# Side-chain replacements in a minibinder against an archaeal endonuclease

Target endonuclease: MAFFVYMLRCSDGSLYTGYTSDLRRRLEEHKNGRGSRYVRSRLPVYLVHVEGFTRRKDAMKREREIKKLSRKQKKRLAGS

Starting minibinder, 89 residues: MKSFGNGLLLDFPTKQLKLIIKGVLNMLKRNKKEKPEDYKEHKEEFDKLYDELKDFLENKEDLSKKDKKEITKILEKIVKKMEEIDAKN

Predicted structure:
């Protein structure tokens, strides 16, 4: 089972980071207002970054790393 | 395909699907560096699948429904093989 760390650009220009084992389902949840409270209040959202992992622990570690980045550093990821 | 849900990636616009392709290809690149001997045994298969995805990324500005179905199958093959290799310890 693969795991994905992803970033969404929100309507206020902010960047949301999450991880999931089912990228399609999770993105649909966010878009339909069934995701996190942060994203629900900032619709519409757009996928801007994806990183894949074969192990959950690596995805969880990477999600934490990305969440600690500055806004400028997150914007660089979203541009890649 | 479990990693991409039950359906095909048909609901993604071209730009977002290309982000997913890049995310999987980066995963493959990283895993090859971490386990070079394990991946060497499957080099021909991975090279073929890699080249097919790169062709979609580089040579198709827009992706048809048929393209998206093919891309989904290729992504499923790559991810499944990487999971099998990772499970070997």
């Amino acid at each position: 089972m693969a795991f994905f760390v992803y970033m969404l650009r929100c309507s206020d220009g902010s960047l949301y980071t999450g991880y999931t084992s089912d990228l399609r389902r999770r993105l649909e949840e966010h878009k339909n207002g069934r995701g996190s409270r942060y994203v629900r209040s900032r619709l519409p959202v757009y996928l801007v970054h994806v990183e894949g992992f074969t192990r959950r622990k690596d995805a969880m570690k990477r999600e934490r790393e990305i969440k600690k980045l500055s806004r400028k550093q997150k914007k660089r990821l979203a541009g890649s | 395909m479990k990693s991409f849900g039950n359906g095909l990636l048909l609901d993604f616009p071209t730009k977002q699907l290309k982000l997913i392709i890049k995310g999987v290809l980066n995963m493959l690149k990283r895993n090859k560096k971490e386990k070079p001997e394990d991946y060497k045994e499957h080099k021909e298969e991975f090279d073929k699948l890699y080249d097919e995805l790169k062709d979609f990324l580089e040579n198709k500005e827009d992706l048809s429904k048929k393209d998206k179905k093919e891309i989904t199958k290729i992504l499923e093959k790559i991810v499944k093989k990487m999971e099998e290799i990772d499970a070997k310890n």

The binder's helix 1 lay against the target's strand residues L47, V48, G52 and F53. Its opening loop met target F4 and the helical residues R24 and L27, while helix 3 reached target M1, A2 and T54.

All structures and effects on binding here are computed judgments from a model of the interface, not measurements. Each candidate was built from and compared with the parent, the best design so far. Residues belong to the binder unless marked as the target's.

## 1. F4Q and M27Y

Binder F4 rested on target F4, and M27 on target G52, F53 and T54. The pair was predicted to impair binding. Y27 added target A2, but Q4 left target F4, the pose shifted, and D11 lost its salt bridge to target R24. Either replacement could have been responsible.

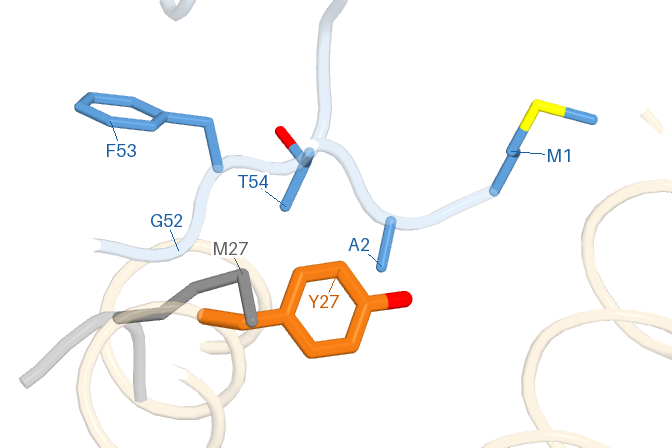
M27Y, old side chain gray and new orange, with target M1, A2 and G52–T54 in blue. The close-ups each come from a single predicted structure, whose polar contacts are dashed; a bond that most other predictions lack is treated as absent in the text.

## 2. R30H

R30 hydrogen-bonded to the backbone of target G52 and leaned on target F53. The candidate came out behind in the prediction. H30 made no lasting contact, probably because histidine lacks arginine's reach.

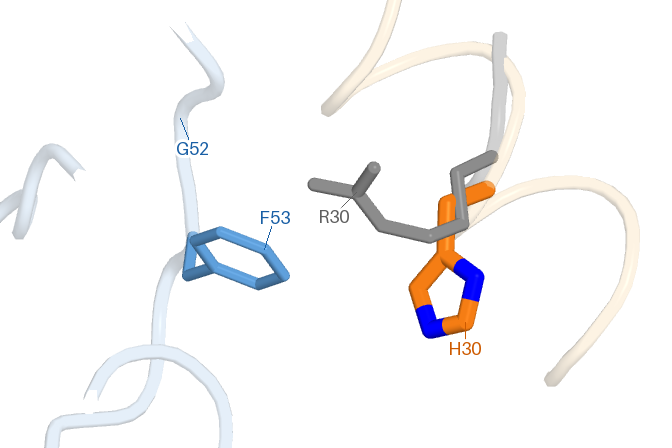
R30H with target G52 and F53.

## 3. L19W and I20Y

In helix 1, L19 touched target L47 and V48, and I20 touched target L23. The result was a large predicted loss. W19 added target H49 and V50, and Y20 added target R24, but F4, D11 and E83 lost contacts. The bulkier pair may have unseated other parts of the binder.

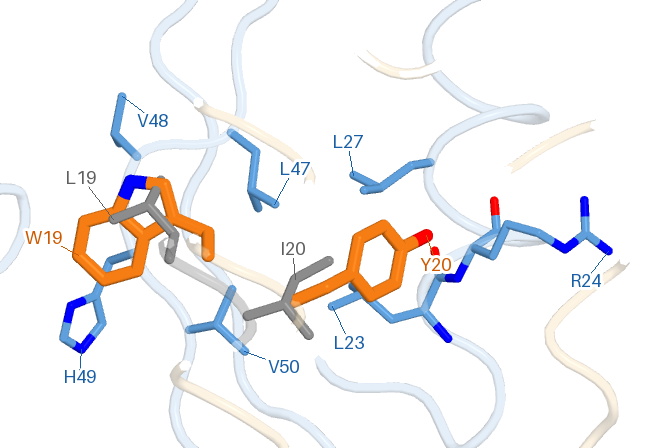
L19W and I20Y with target L23, R24, L27 and L47–V50.

## 4. Q16E

Q16, in helix 1, lay against target L47. Its replacement was predicted to improve binding and was carried forward. E16 kept that contact and formed a salt bridge with target K31, suggesting the benefit of adding a complementary charge without changing size.

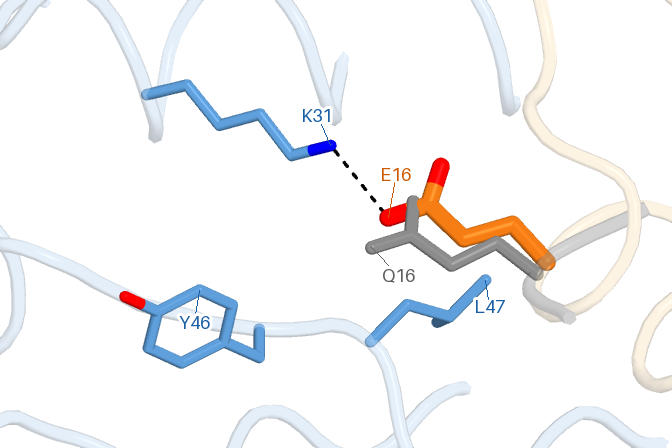
Q16E with target K31, Y46 and L47.

## 5. L19M

L19 sat on the target's L47 and V48. Methionine was predicted to be severely damaging. It retained only target V48, perhaps because a flexible, unbranched chain fitted this hydrophobic patch less snugly.

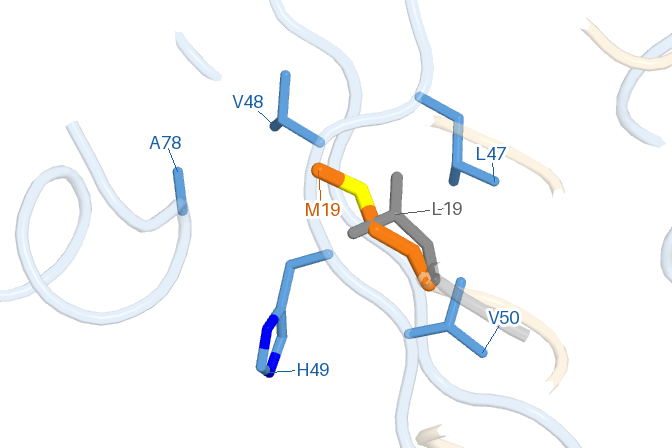
L19M with target L47–V50 and A78.

## 6. L8G, L19I and E61K

Loop residue L8 grazed target R24, L19 contacted target L47 and V48, and loop residue E61 had no stable partner. This candidate came out ahead in the prediction and became the parent. I19 spanned target L47 through V50, and E16 gained a hydrogen bond to the backbone of target L47. G8 and K61 changed little in their contacts, so isoleucine's fit along the strand was a plausible cause, though it was not isolated.

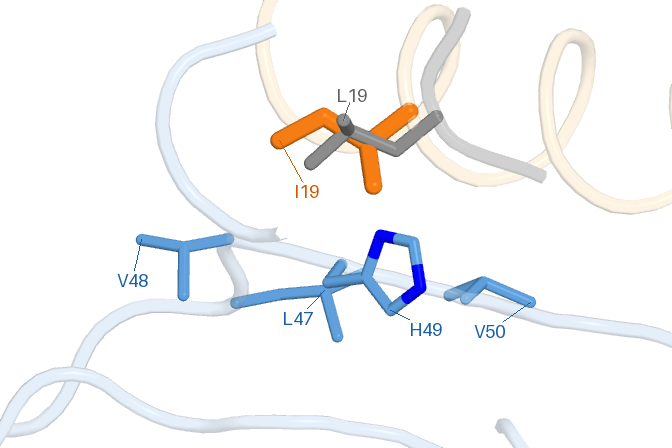
L19I with target L47–V50.

## 7. F4L and R30E

Binder F4 touched target F4, while R30 engaged target G52 and F53. The pair was predicted to be tolerated, and the parent stayed. E30 lost both contacts. L4 still met target F4, and both L4 and S3 gained hydrogen bonds to the target backbone, possibly offsetting the missing arginine.

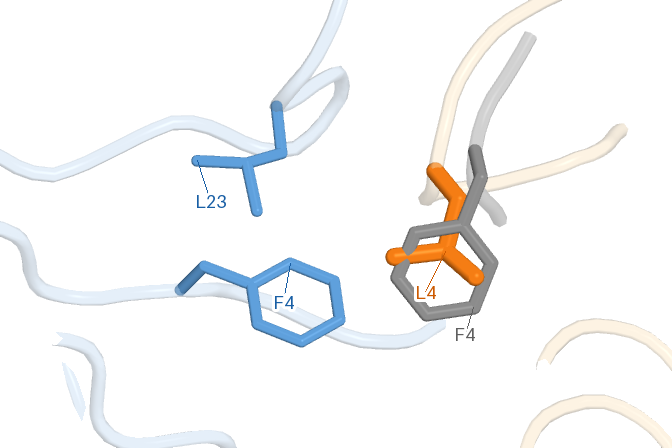
F4L with target F4 and L23.

## 8. F12L, K35R and E83A

F12 covered target R24 and L27, K35 sat near the like-charged target R55, and E83 hydrogen-bonded to the backbone of target M1 and A2. Together the replacements gave a predicted loss. R35 formed a salt bridge with target D58, but L12 only brushed target L27, A83 disengaged, and M82 and D86 left target T54. Loosening of helix 3 may have outweighed the new bridge.

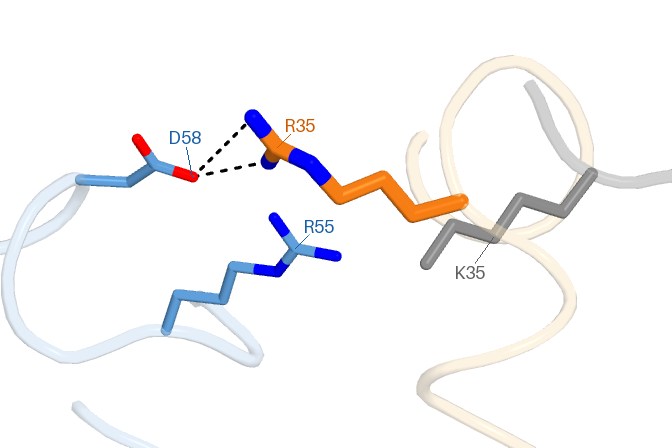
K35R with target R55 and D58, the old binder laid onto the new pose.

## 9. F12H

F12, in the opening loop, lay across target R24 and L27. Histidine was predicted to impair binding sharply. H12 kept target R24 but lost target L27, suggesting that a polar ring was a poor partner for that leucine.

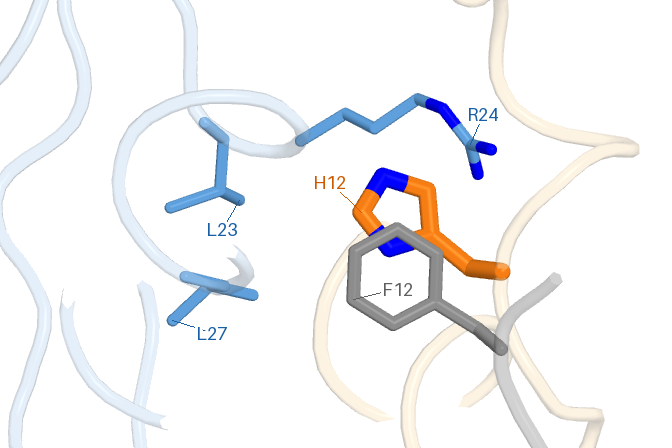
F12H with target L23, R24 and L27.

## 10. K22H

K22, in helix 1, had no persistent target contact. The candidate came out level in the prediction and was not kept. H22 found no partner either, which probably explains the indifference.

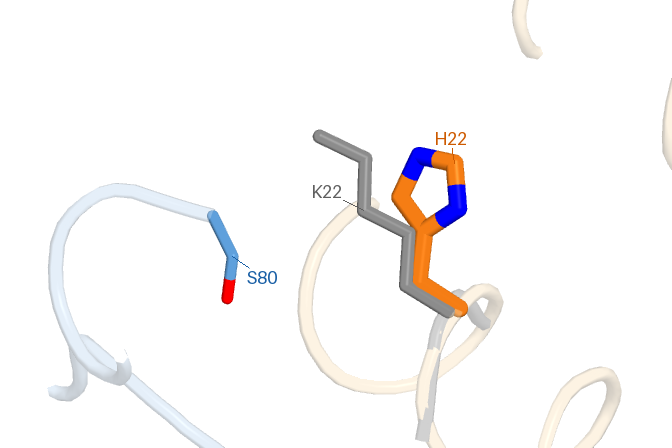
K22H with target S80.

## 11. V24Y

V24, in helix 1, only skimmed target F4. The candidate came out far behind in the prediction. Y24 pressed against that ring, but E16 lost its backbone hydrogen bond and helix 3 lost packing on target M1 and T54. Tyrosine was probably too large for the space.

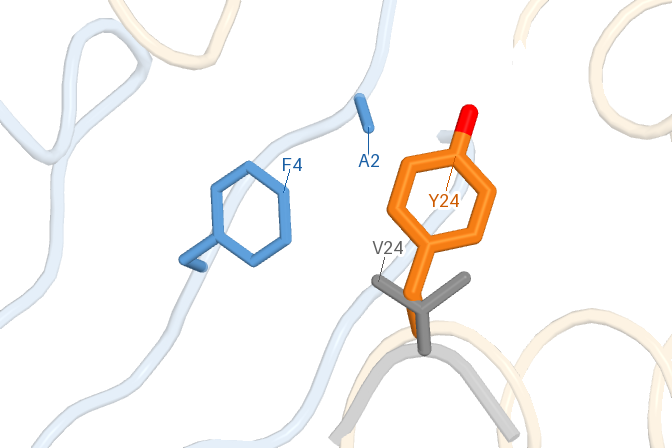
V24Y with target A2 and F4.

## 12. F12V and I19E

F12 contacted target R24 and L27, and I19 ran along target L47 through V50. A large predicted loss followed. The pose moved, V12 lost contact, and E19 held only target V48. Shortening one hydrophobic anchor and charging another could both have contributed.

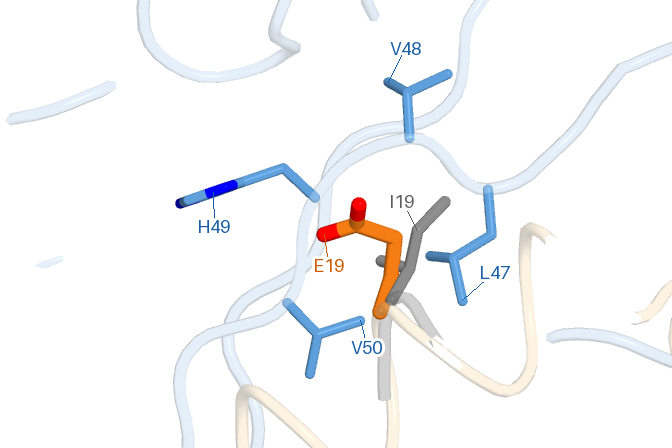
I19E with target L47–V50.

## 13. V24I and M82V

V24 lightly touched target F4, and M82, in helix 3, rested on target T54. Predicted binding was essentially unchanged, so the parent remained. I24 settled against target F4 and V82 kept target T54, suggesting that both positions had room for modest aliphatic alternatives.

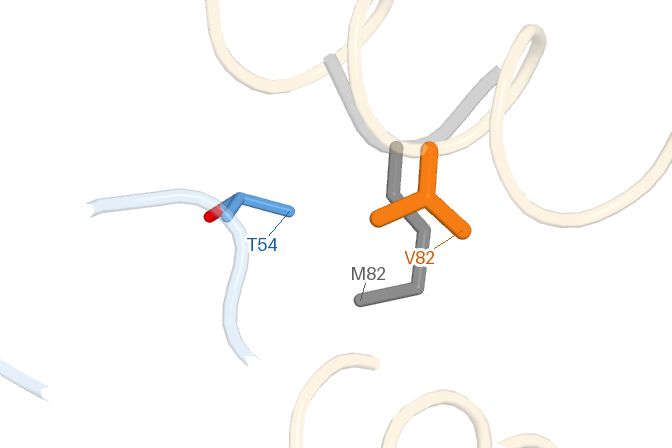
M82V with target T54.

## 14. M27A and E83Y

M27 lay over target G52 and F53, while E83 bonded to the backbone of target M1 and A2. The pair was predicted to be highly damaging. A27 touched target M1 and G52 but not F53, and Y83 had no stable contact. Lost packing at 27 or added bulk at 83 may have unsettled this end of the interface.

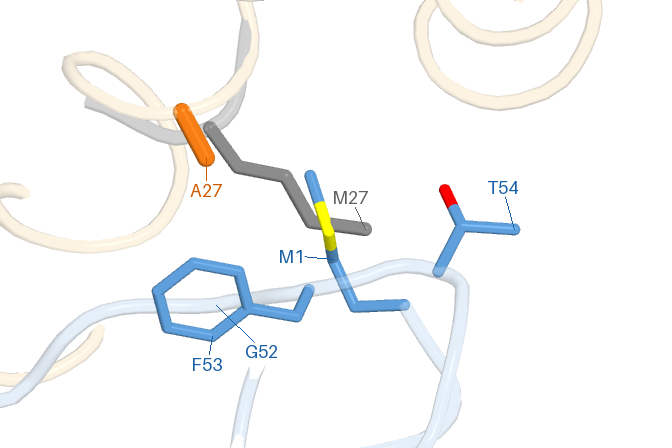
M27A with target M1 and G52–T54.

## 15. F12L and M82I

F12 met target R24 and L27, and M82 met target T54. The pair was predicted to be advantageous, and both replacements were carried forward. L12 nestled against target L27, I82 only grazed target T54, and S3 gained contact with target F4. These contacts did not clearly explain the gain. F12L had also appeared in candidate 8, so the accompanying replacements evidently mattered.

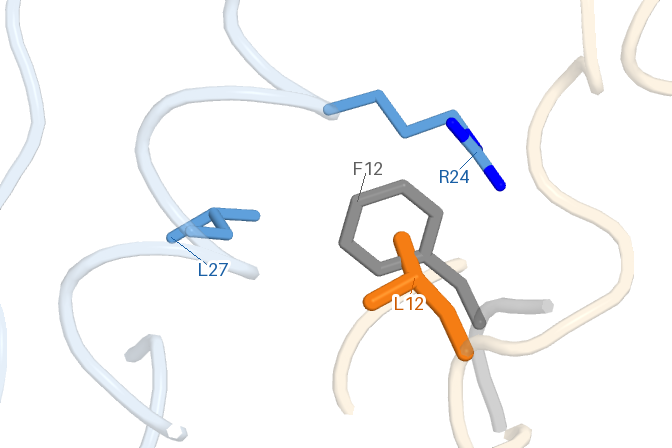
F12L with target R24 and L27.

## 16. E83S

E83 hydrogen-bonded to the backbone of target M1 and A2. Serine was predicted to be neutral and was not adopted. S83 made only glancing contact with target M1 and T54, while V79 picked up target A2. The glutamate's bonds therefore seemed dispensable in this parent.

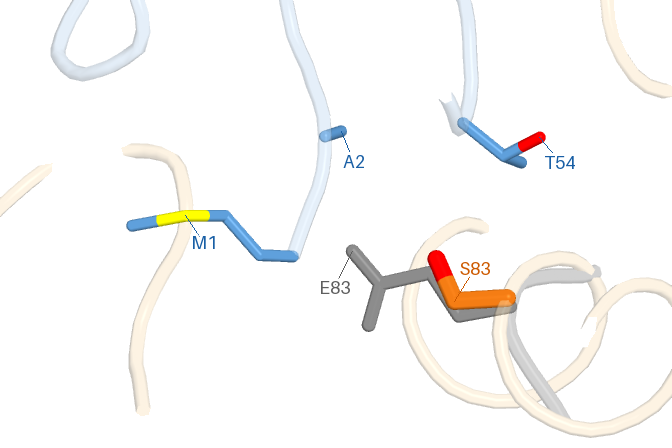
E83S with target M1, A2 and T54.

## 17. S3A and D11E

In the opening loop, S3 touched target F4 and D11 formed a salt bridge with target R24. There was neither a predicted gain nor a loss, and the parent stood. A3 brushed target F4 and S21, E11 lost the bridge, and E16 added target Y46. The bridge may have contributed little, as is common for surface ion pairs.

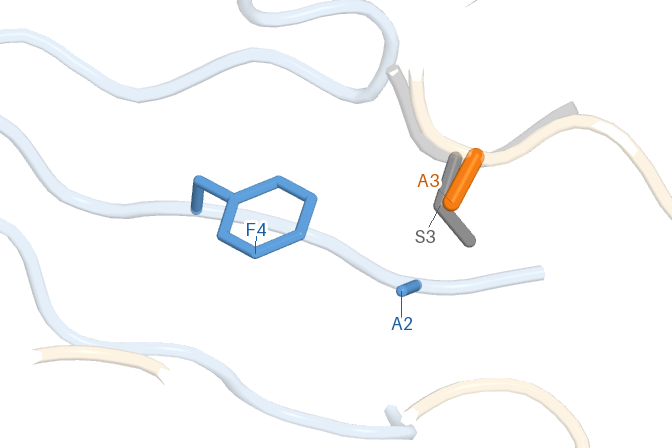
S3A with target A2 and F4.

## 18. G7E and D11W

G7 skimmed target R24, the salt-bridge partner of D11. The candidate came out about even in the prediction and was not retained. E7 had no lasting contact, while W11 spread over target R24, L27, E28 and K31. Its broader packing may merely have made up for lost polar contacts.

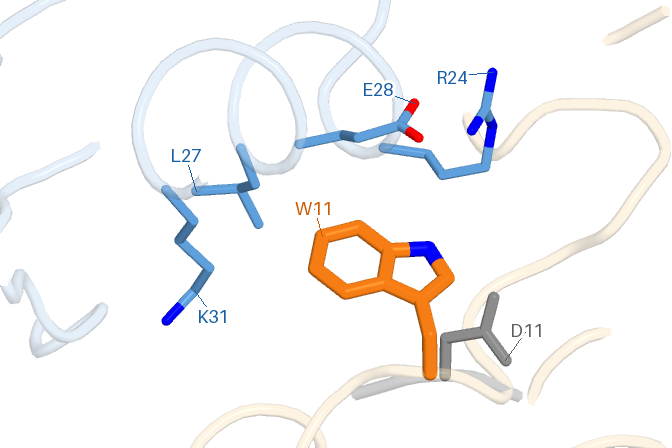
D11W with target R24, L27, E28 and K31.

## The final design

The best design overall was candidate 15: MKSFGNGGLLDLPTKELKIIIKGVLNMLKRNKKEKPEDYKEHKEEFDKLYDELKDFLENKKDLSKKDKKEITKILEKIVKKIEEIDAKN

It carried L8G, F12L, Q16E, L19I, E61K and M82I. It came out far ahead of the start in the prediction, with a confidently modelled interface.

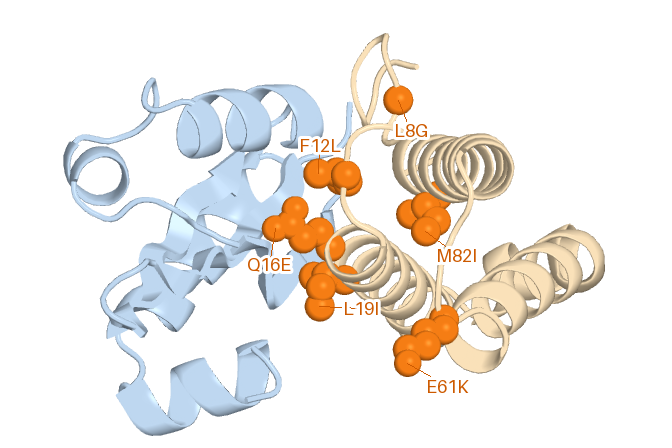
The final complex, target pale blue and binder pale orange, with side chains that differ from the start as orange spheres.

## What this target wants

The predictions favored a compact hydrophobic face on helix 1, with branched I19 along target L47 through V50, I20 against target L23 and L47, and M27 over target G52 and F53. Charged residues flanked it: glutamate at 16 paired with target K31, and arginine at 30 reached the backbone of target G52. In the loop, they favored leucine or phenylalanine at 12 against target L27. Positions 11 and 22 were more permissive, and 83 accepted serine.

The predictions disfavored methionine at 19, histidine at 12 or 30, and tyrosine at 24. Aromatics at 19 and 20, valine at 12, glutamate at 19 and alanine at 27 also warrant caution, though they were tried only in combinations. Side chains that fitted the core generally fared better in the predictions than bulky ones that touched more of the target.